# Side-chain swaps in a minibinder against a phosphate ABC transporter substrate-binding protein

The target is a phosphate ABC transporter substrate-binding protein from Nitrosomonadales, or possibly one domain of it.

Target sequence: MMKLKLKLLSALLALVIGEAHAENVVVIGHAGLSKLNANTVQRIFTGKIIEIDGMHVTAVNHKAGALRDRFLQHYLNQKDDKYTAYWTVRRFIGKGIPPKELSSAAEVINFVQTTPGAIGYIDENELKPDLNVVSR

Starting binder: SLEEEQMAEIERMMERFLREVEEAKEEAAEAGESADEAIDKLVDDFYDDLFSRFPASTIERTFDKLARRRRRQQ

Folding the sequences together gives this model.
């Protein structure tokens, strides 16, 4: 009787924890950057789009981790090993370098707010009212 | 070993891919066009071929080997 109740509680806790870890990723851009569809975000982060409406775009990634994994799954339908290999190939042939890797939401927010054409992503729980959300 | 054989095949695939990229650049230059779309497709096809055929760790080790060799040749 008590062991079954503990299993149910553990399963319930795992569900709550899982939902908190699976929270939404939001894509933010420098002020004035328009809304982007998911395909455009994908093409920016794979180096296929480097300019929007005459403005150079600069993508930034987080370092490897759970937020980056969720971004890659949602926008690229890819795991990090495949995404890393994709950029290794492009870099090897001289067709670009992977987006710069930053360590925190604060670093991404600062870069996006101070760099024209910058695009990055953060956890939705890191949103602030003055951020320009371009995709979610 | 199996991994040594896989790494050798990845290297041969890379050599063919590099030739295709150079051919795309030459063809685009002769036509007065950008090679960007053709190279994007070649990269997508090559990366998909690699990941359909080989473990990610073997691909990574092979790329590390190729990068080291390239630095010595520069």
């Amino acid at each position: 009787m008590m062991k079954l109740k503990l299993k149910l509680l553990s399963a319930l806790l795992a569900l709550v924890i899982g939902e908190a870890h699976a929270e939404n990723v939001v894509v933010i851009g420098h002020a004035g950057l328009s809304k982007l569809n998911a395909n455009t975000v994908q093409r920016i982060f794979t180096g296929k789009i480097i300019e929007i409406d005459g403005m150079h775009v600069t993508a930034v990634n987080h370092k490897a981790g759970a937020l980056r994994d969720r971004f890659l799954q949602h926008y690229l339908n890819q795991k990090d090993d495949k995404y890393t290999a994709y950029w290794t190939v492009r870099r090897f042939i001289g067709k670009g370098i992977p987006p710069k890797e930053l360590s925190s939401a604060a670093e991404v927010i600062n870069f996006v707010q101070t760099t024209p054409g910058a695009i990055g992503y953060i956890d939705e729980n890191e949103l602030k009212p003055d951020l320009n959300v371009v995709s979610r | 070993s199996l991994e040594e054989e896989q790494m050798a095949e990845i290297e041969r695939m890379m050599e063919r891919f590099l030739r295709e990229v150079e051919e795309a650049k030459e063809e685009a230059a002769e036509a007065g066009e950008s090679a960007d779309e053709a190279i994007d497709k070649l990269v997508d096809d090559f990366y998909d071929d690699l990941f359909s055929r080989f473990p990610a760790s073997t691909i990574e080790r092979t790329f590390d080997k190729l990068a080291r060799r390239r630095r010595r040749q520069q």

All structures and outcomes here are computed predictions rather than measurements, and real binding may differ.

## Trial 1: M14R/R70K

M14R/R70K is expected to hurt badly compared with the starting design, the first parent. On binder helix 1, arginine still lies against target F92, as methionine does. On helix 3, lysine loses R70's packing against F92 and its hydrogen bond to that residue's backbone. Either this loss or the new charge beside the ring could be responsible. The parent stays.

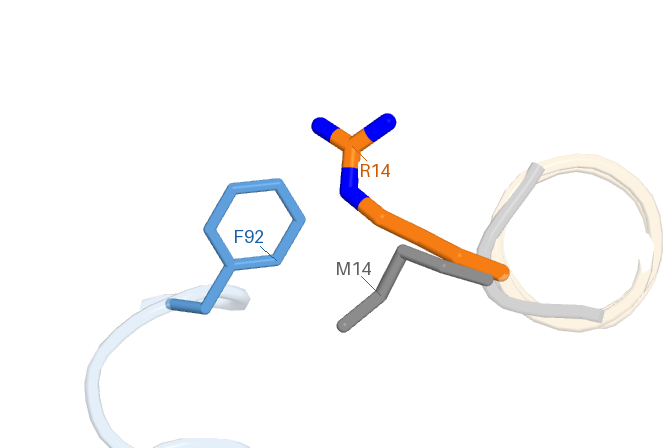
M14R beside target F92, with the old side chain gray, the new one orange and target residues blue. The close-ups each come from a single predicted structure, whose polar contacts are dashed; the text goes by what most predictions agree on, which may be fewer bonds.

## Trial 2: V21I/F63D

V21I/F63D is also expected to hurt greatly and is dropped. In the parent, V21 grazes target I93, while F63 covers target T88 and V89. The variant cannot be placed reliably, so its contacts are unknown. A plausible cause is the cost of burying aspartate against a largely nonpolar patch.

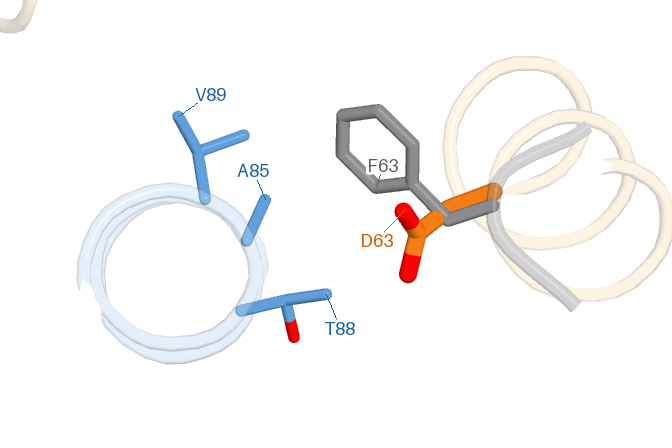
F63D with target A85, T88 and V89.

## Trial 3: Y47E/A56L

Expected to hurt severely, Y47E/A56L is discarded. The parent's Y47, on helix 2, hydrogen-bonds to target Q78 and rests against K82 and Y86, while its A56 meets target D81. The variant has no dependable modelled position on the target, and the two swaps' effects cannot be separated.

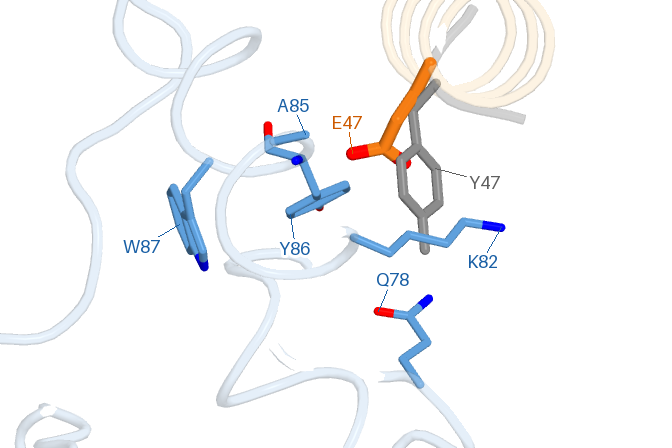
Y47E among target Q78, K82, A85, Y86 and W87.

## Trial 4: D40M/F51I

D40M/F51I is expected to hurt, so the parent stands. Methionine gives up D40's salt bridge to target R90 and only brushes target R43 and K48. Where F51 spans target D81, K82 and A85, isoleucine reaches just K82. The binder also shifts and loses the salt bridge from its D36 to target K95. Either swap could contribute.

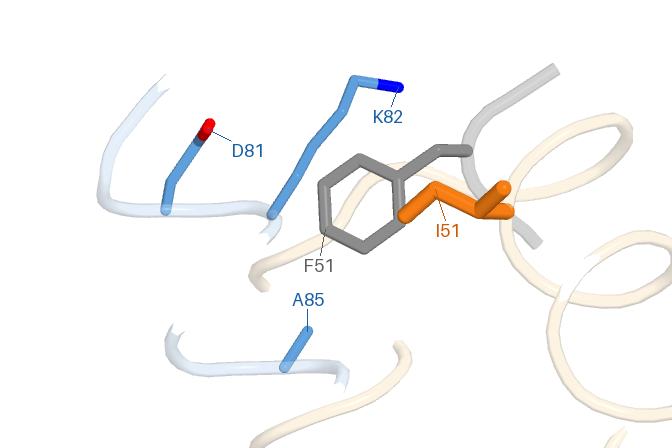
F51I with target D81, K82 and A85.

## Trial 5: D48N

Little change is expected from D48N, which is not kept. Neither aspartate nor asparagine makes a lasting target contact from this helix 2 position, suggesting that the charge matters little in this parent. Some packing elsewhere lapses without evident cost.

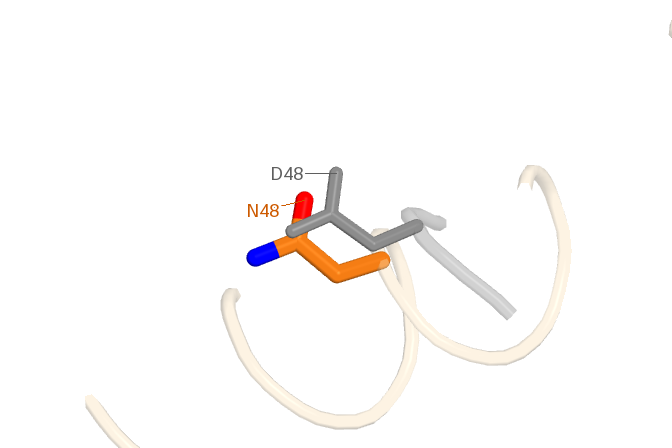
D48N, with no target residue near enough to draw.

## Trial 6: F17L/L18A

F17L/L18A is expected to make little difference, and the parent remains. Leucine at 17 holds target I93 but lets go of V89, and alanine at 18 scarcely reaches target F92. Other contacts rearrange, with binder V43 gaining target I93 and binder F63 gaining target A85, which may offset the smaller helix 1 side chains.

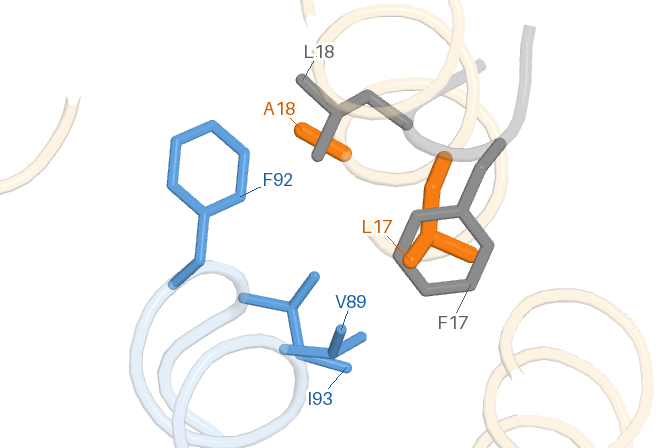
F17L/L18A facing target V89, F92 and I93.

## Trial 7: F51L

On its own, F51L is expected to hurt and is set aside. Leucine retains target K82 but loses D81 and A85, just as isoleucine does. Hydrophobicity alone seems insufficient here: the broad, flat ring probably spans a stretch of target helix that these branched side chains cannot.

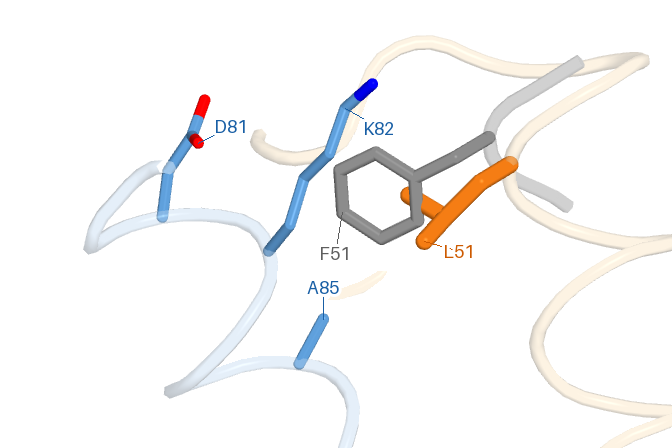
F51L against target D81, K82 and A85.

## Trial 8: E60N/K65M

E60N/K65M is expected to help and becomes the parent. Binder E60 has no stable partner on the target, whereas asparagine lightly touches target D81 and A85. Position 65 makes no lasting target contact in either form. Removing a negative charge near D81 may ease repulsion, although neither swap is tested alone.

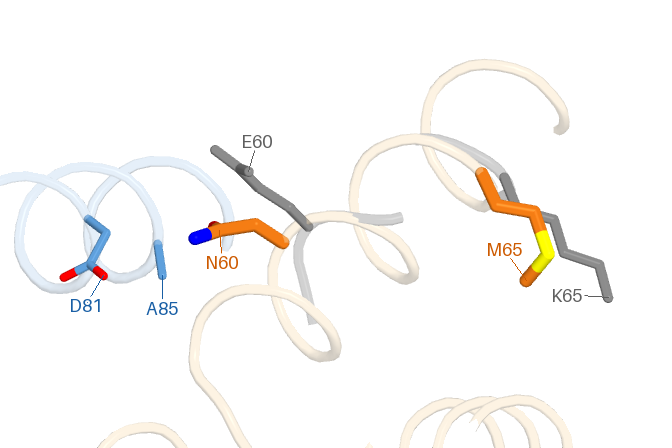
E60N/K65M with target D81 and A85.

## Trial 9: K25L

Against the new parent, K25L is expected to hurt and is dropped. Lysine only skims target I93, and leucine has no persistent contact, yet the binder shifts. Target K95 trades its salt bridge from binder D36 to D40, and helix 1 loses packing against target V89 and I93. The slight local contact does not explain this rearrangement.

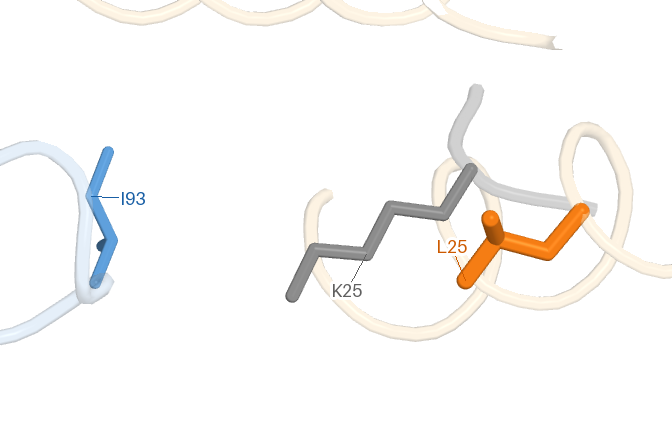
K25L near target I93.

## Trial 10: S52A

S52A is expected to be neutral and is not carried forward. Neither side chain engages the target steadily from this site on helix 2, so the hydroxyl appears dispensable.

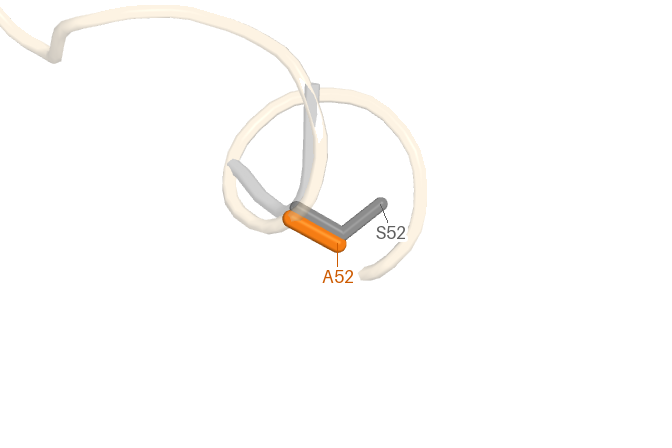
S52A, with no target residue within drawing range.

## Trial 11: N60F/R70F

Together, N60F/R70F is expected to hurt, leaving the parent in place. The ring at 60 makes fuller contact with target D81 and A85. The ring at 70 finds no stable partner, and the hydrogen bond to the backbone of target F92 disappears. That loss may outweigh the added packing, or a nonpolar ring may suit the charged D81 poorly.

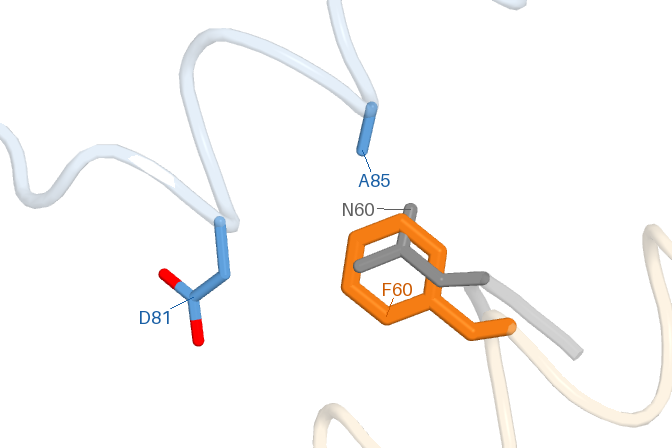
N60F beside target D81 and A85.

## Trial 12: L66E

The single swap L66E is expected to hurt greatly and is rejected. Glutamate still lies against target F92, as leucine does, but binder R70 loses its hydrogen bond to the F92 backbone. A carboxylate is costly to strip of water beside an aromatic ring, so the contact probably survives with unfavorable chemistry.

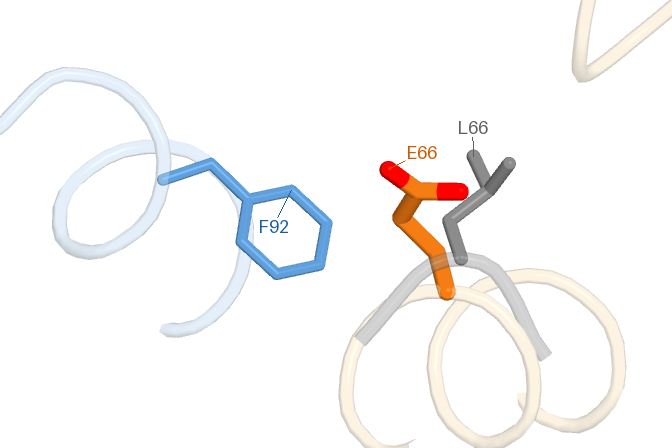
L66E against target F92.

## Trial 13: R70M

R70M is expected to hurt, and arginine stays. Methionine can rest against target F92, but its side chain cannot donate a hydrogen bond to the backbone. In this parent, packing seems a poor substitute for that bond.

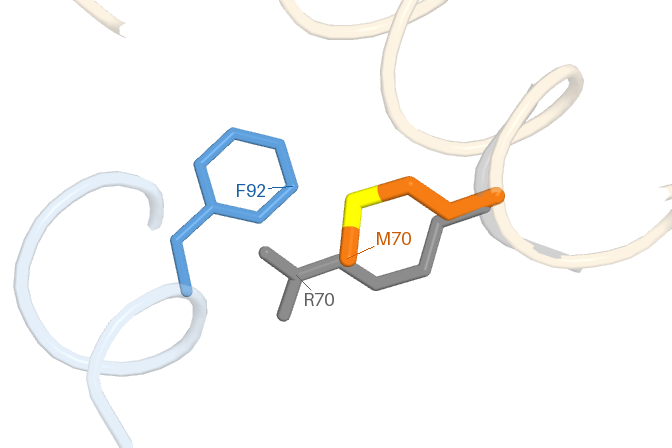
R70M next to target F92.

## Trial 14: F46I/F51Q

F46I/F51Q is expected to hurt badly and goes no further. Isoleucine hardly reaches target V89, which F46 covers. Glutamine hydrogen-bonds to target K82 but forfeits F51's packing against K82 and A85. The result fits a preference for a ring at 51, though the loss of either helix 2 ring may matter.

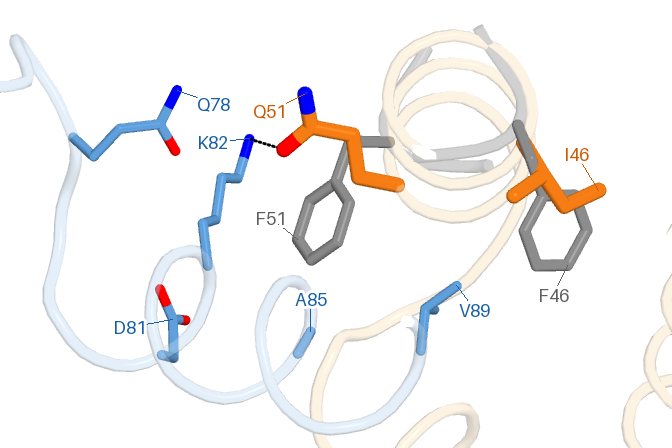
F46I/F51Q with target Q78, D81, K82, A85 and V89.

## Trial 15: F63L

F63L is expected to help, and it joins the parent. Leucine meets the same target residues as phenylalanine: A85, T88 and V89. Elsewhere, binder L18 regains target F92, while binder V21 and V43 lose some packing. The contacts do not clearly explain the gain, but a smaller side chain that remains nonpolar may sit more comfortably here.

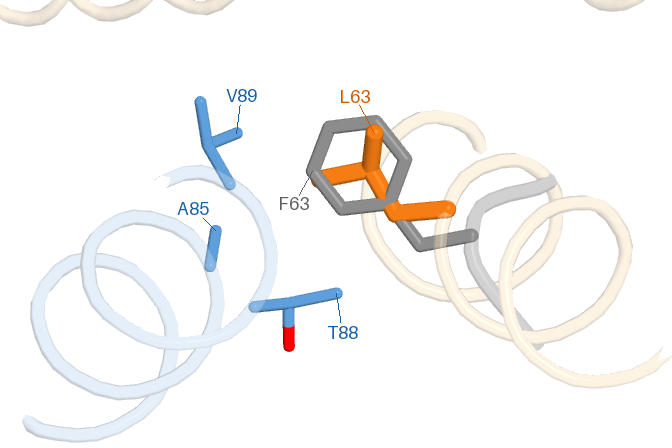
F63L over target A85, T88 and V89.

## Trial 16: Y47V

Y47V is expected to help further and is carried forward. Valine gives up tyrosine's hydrogen bonds to target Q78 and the K82 backbone, keeps the packing against K82 and Y86, and adds V89. Binder D48 now forms a salt bridge with target K82, binder F51 reaches target D81, and binder N60 hydrogen-bonds to the backbone of target A85. A compact hydrophobic residue may let its neighbors settle closer, repaying the lost bonds.

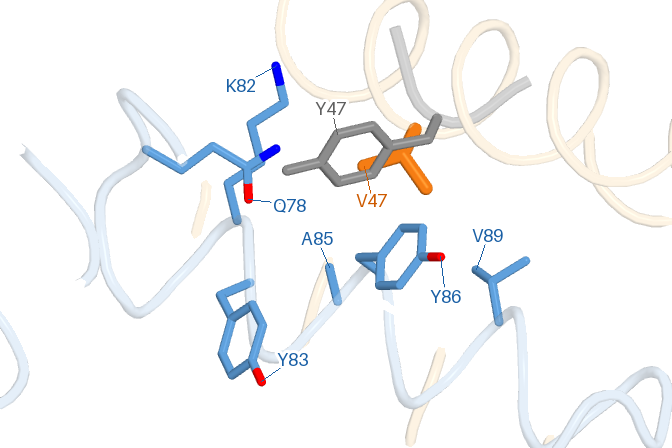
Y47V among target Q78, K82, Y83, A85, Y86 and V89.

## Trial 17: R70H

No appreciable change is expected from R70H, so the parent stays. In this parent, R70 leans on target F92 without the backbone hydrogen bond, and histidine does likewise. With no bond to lose, the position may be more tolerant than in earlier parents.

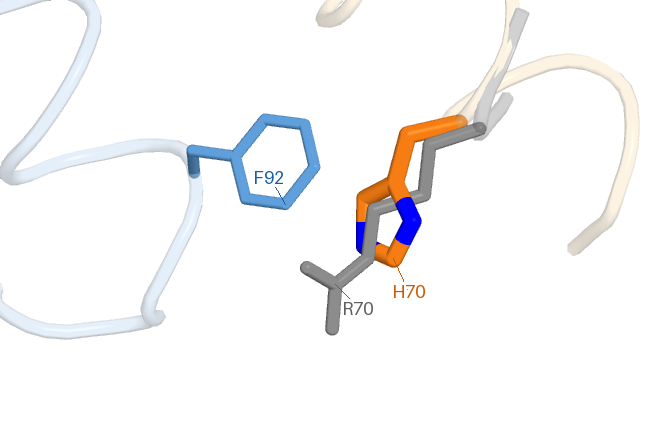
R70H beside target F92.

## Trial 18: A56E

A56E is expected neither to help nor to hurt, and is not kept. Glutamate preserves alanine's contact with target D81 while bringing like charges close together. Water may screen the repulsion, but the contacts do not show why it is tolerated.

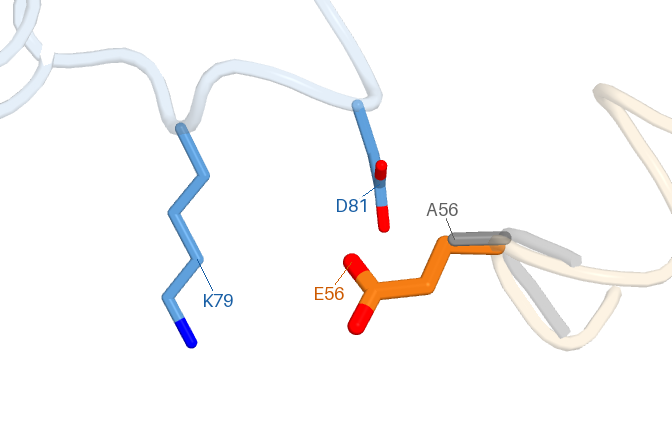
A56E with target K79 and D81.

## Trial 19: L66F

L66F is expected to leave things much as they are, and the parent is retained. Phenylalanine turns leucine's glancing touch on target F92 into fuller packing, and binder A67 joins in. Binder L63 loses target T88, however, so the changes may cancel.

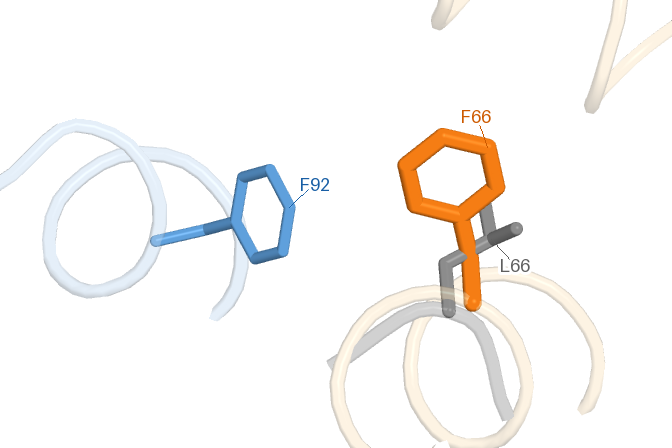
L66F facing target F92.

## The design with Y47V/E60N/F63L/K65M

The best design overall carries Y47V/E60N/F63L/K65M, swaps that together are expected to help greatly relative to the start. Its interface is predicted with confidence.

Final binder: SLEEEQMAEIERMMERFLREVEEAKEEAAEAGESADEAIDKLVDDFVDDLFSRFPASTINRTLDMLARRRRRQQ

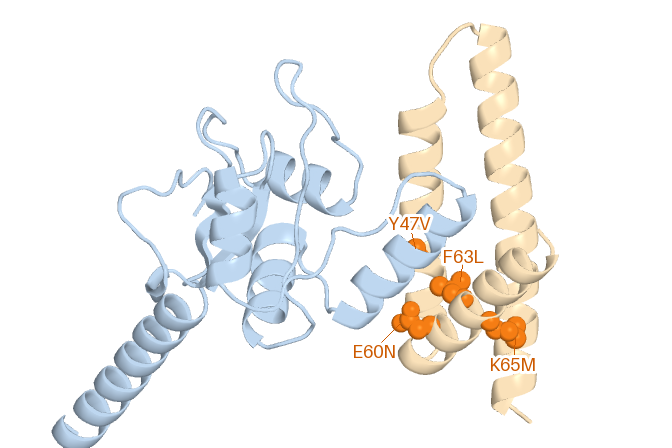
The final complex, with the target pale blue, the binder pale orange and the side chains changed from the start as orange spheres.

## What this target wants from a binder

The predictions favor nonpolar cover along the target helix that bears A85, Y86, T88, V89, F92 and I93, with side-chain size matched to each site. Binder position 51 does best with phenylalanine, which spans target D81, K82 and A85. Binder positions 47 and 63 instead favor valine and leucine over the starting rings. Binder F17 and F46 cover target V89, while binder M14, L18 and R70 gather around target F92. Smaller residues are tolerated at 17 and 18, as are histidine at 70 and phenylalanine at 66 in the final design.

Polar contacts border this core. Binder D36, D40, D44 and D48 pair with target K95, R90, K48 and K82, respectively, and the neutral binder N60 hydrogen-bonds to the target backbone at D81 and A85. Their individual worth in the final design is untested.

The predictions disfavor charge against the nonpolar surface, most clearly glutamate at binder position 66. Charged swaps at 14, 47 and 63 point the same way, though each comes with a second edit. Also best avoided are shrinking F51, replacing R70 with methionine, and placing leucine at 25, a site that seems to influence the binder's placement despite little contact of its own.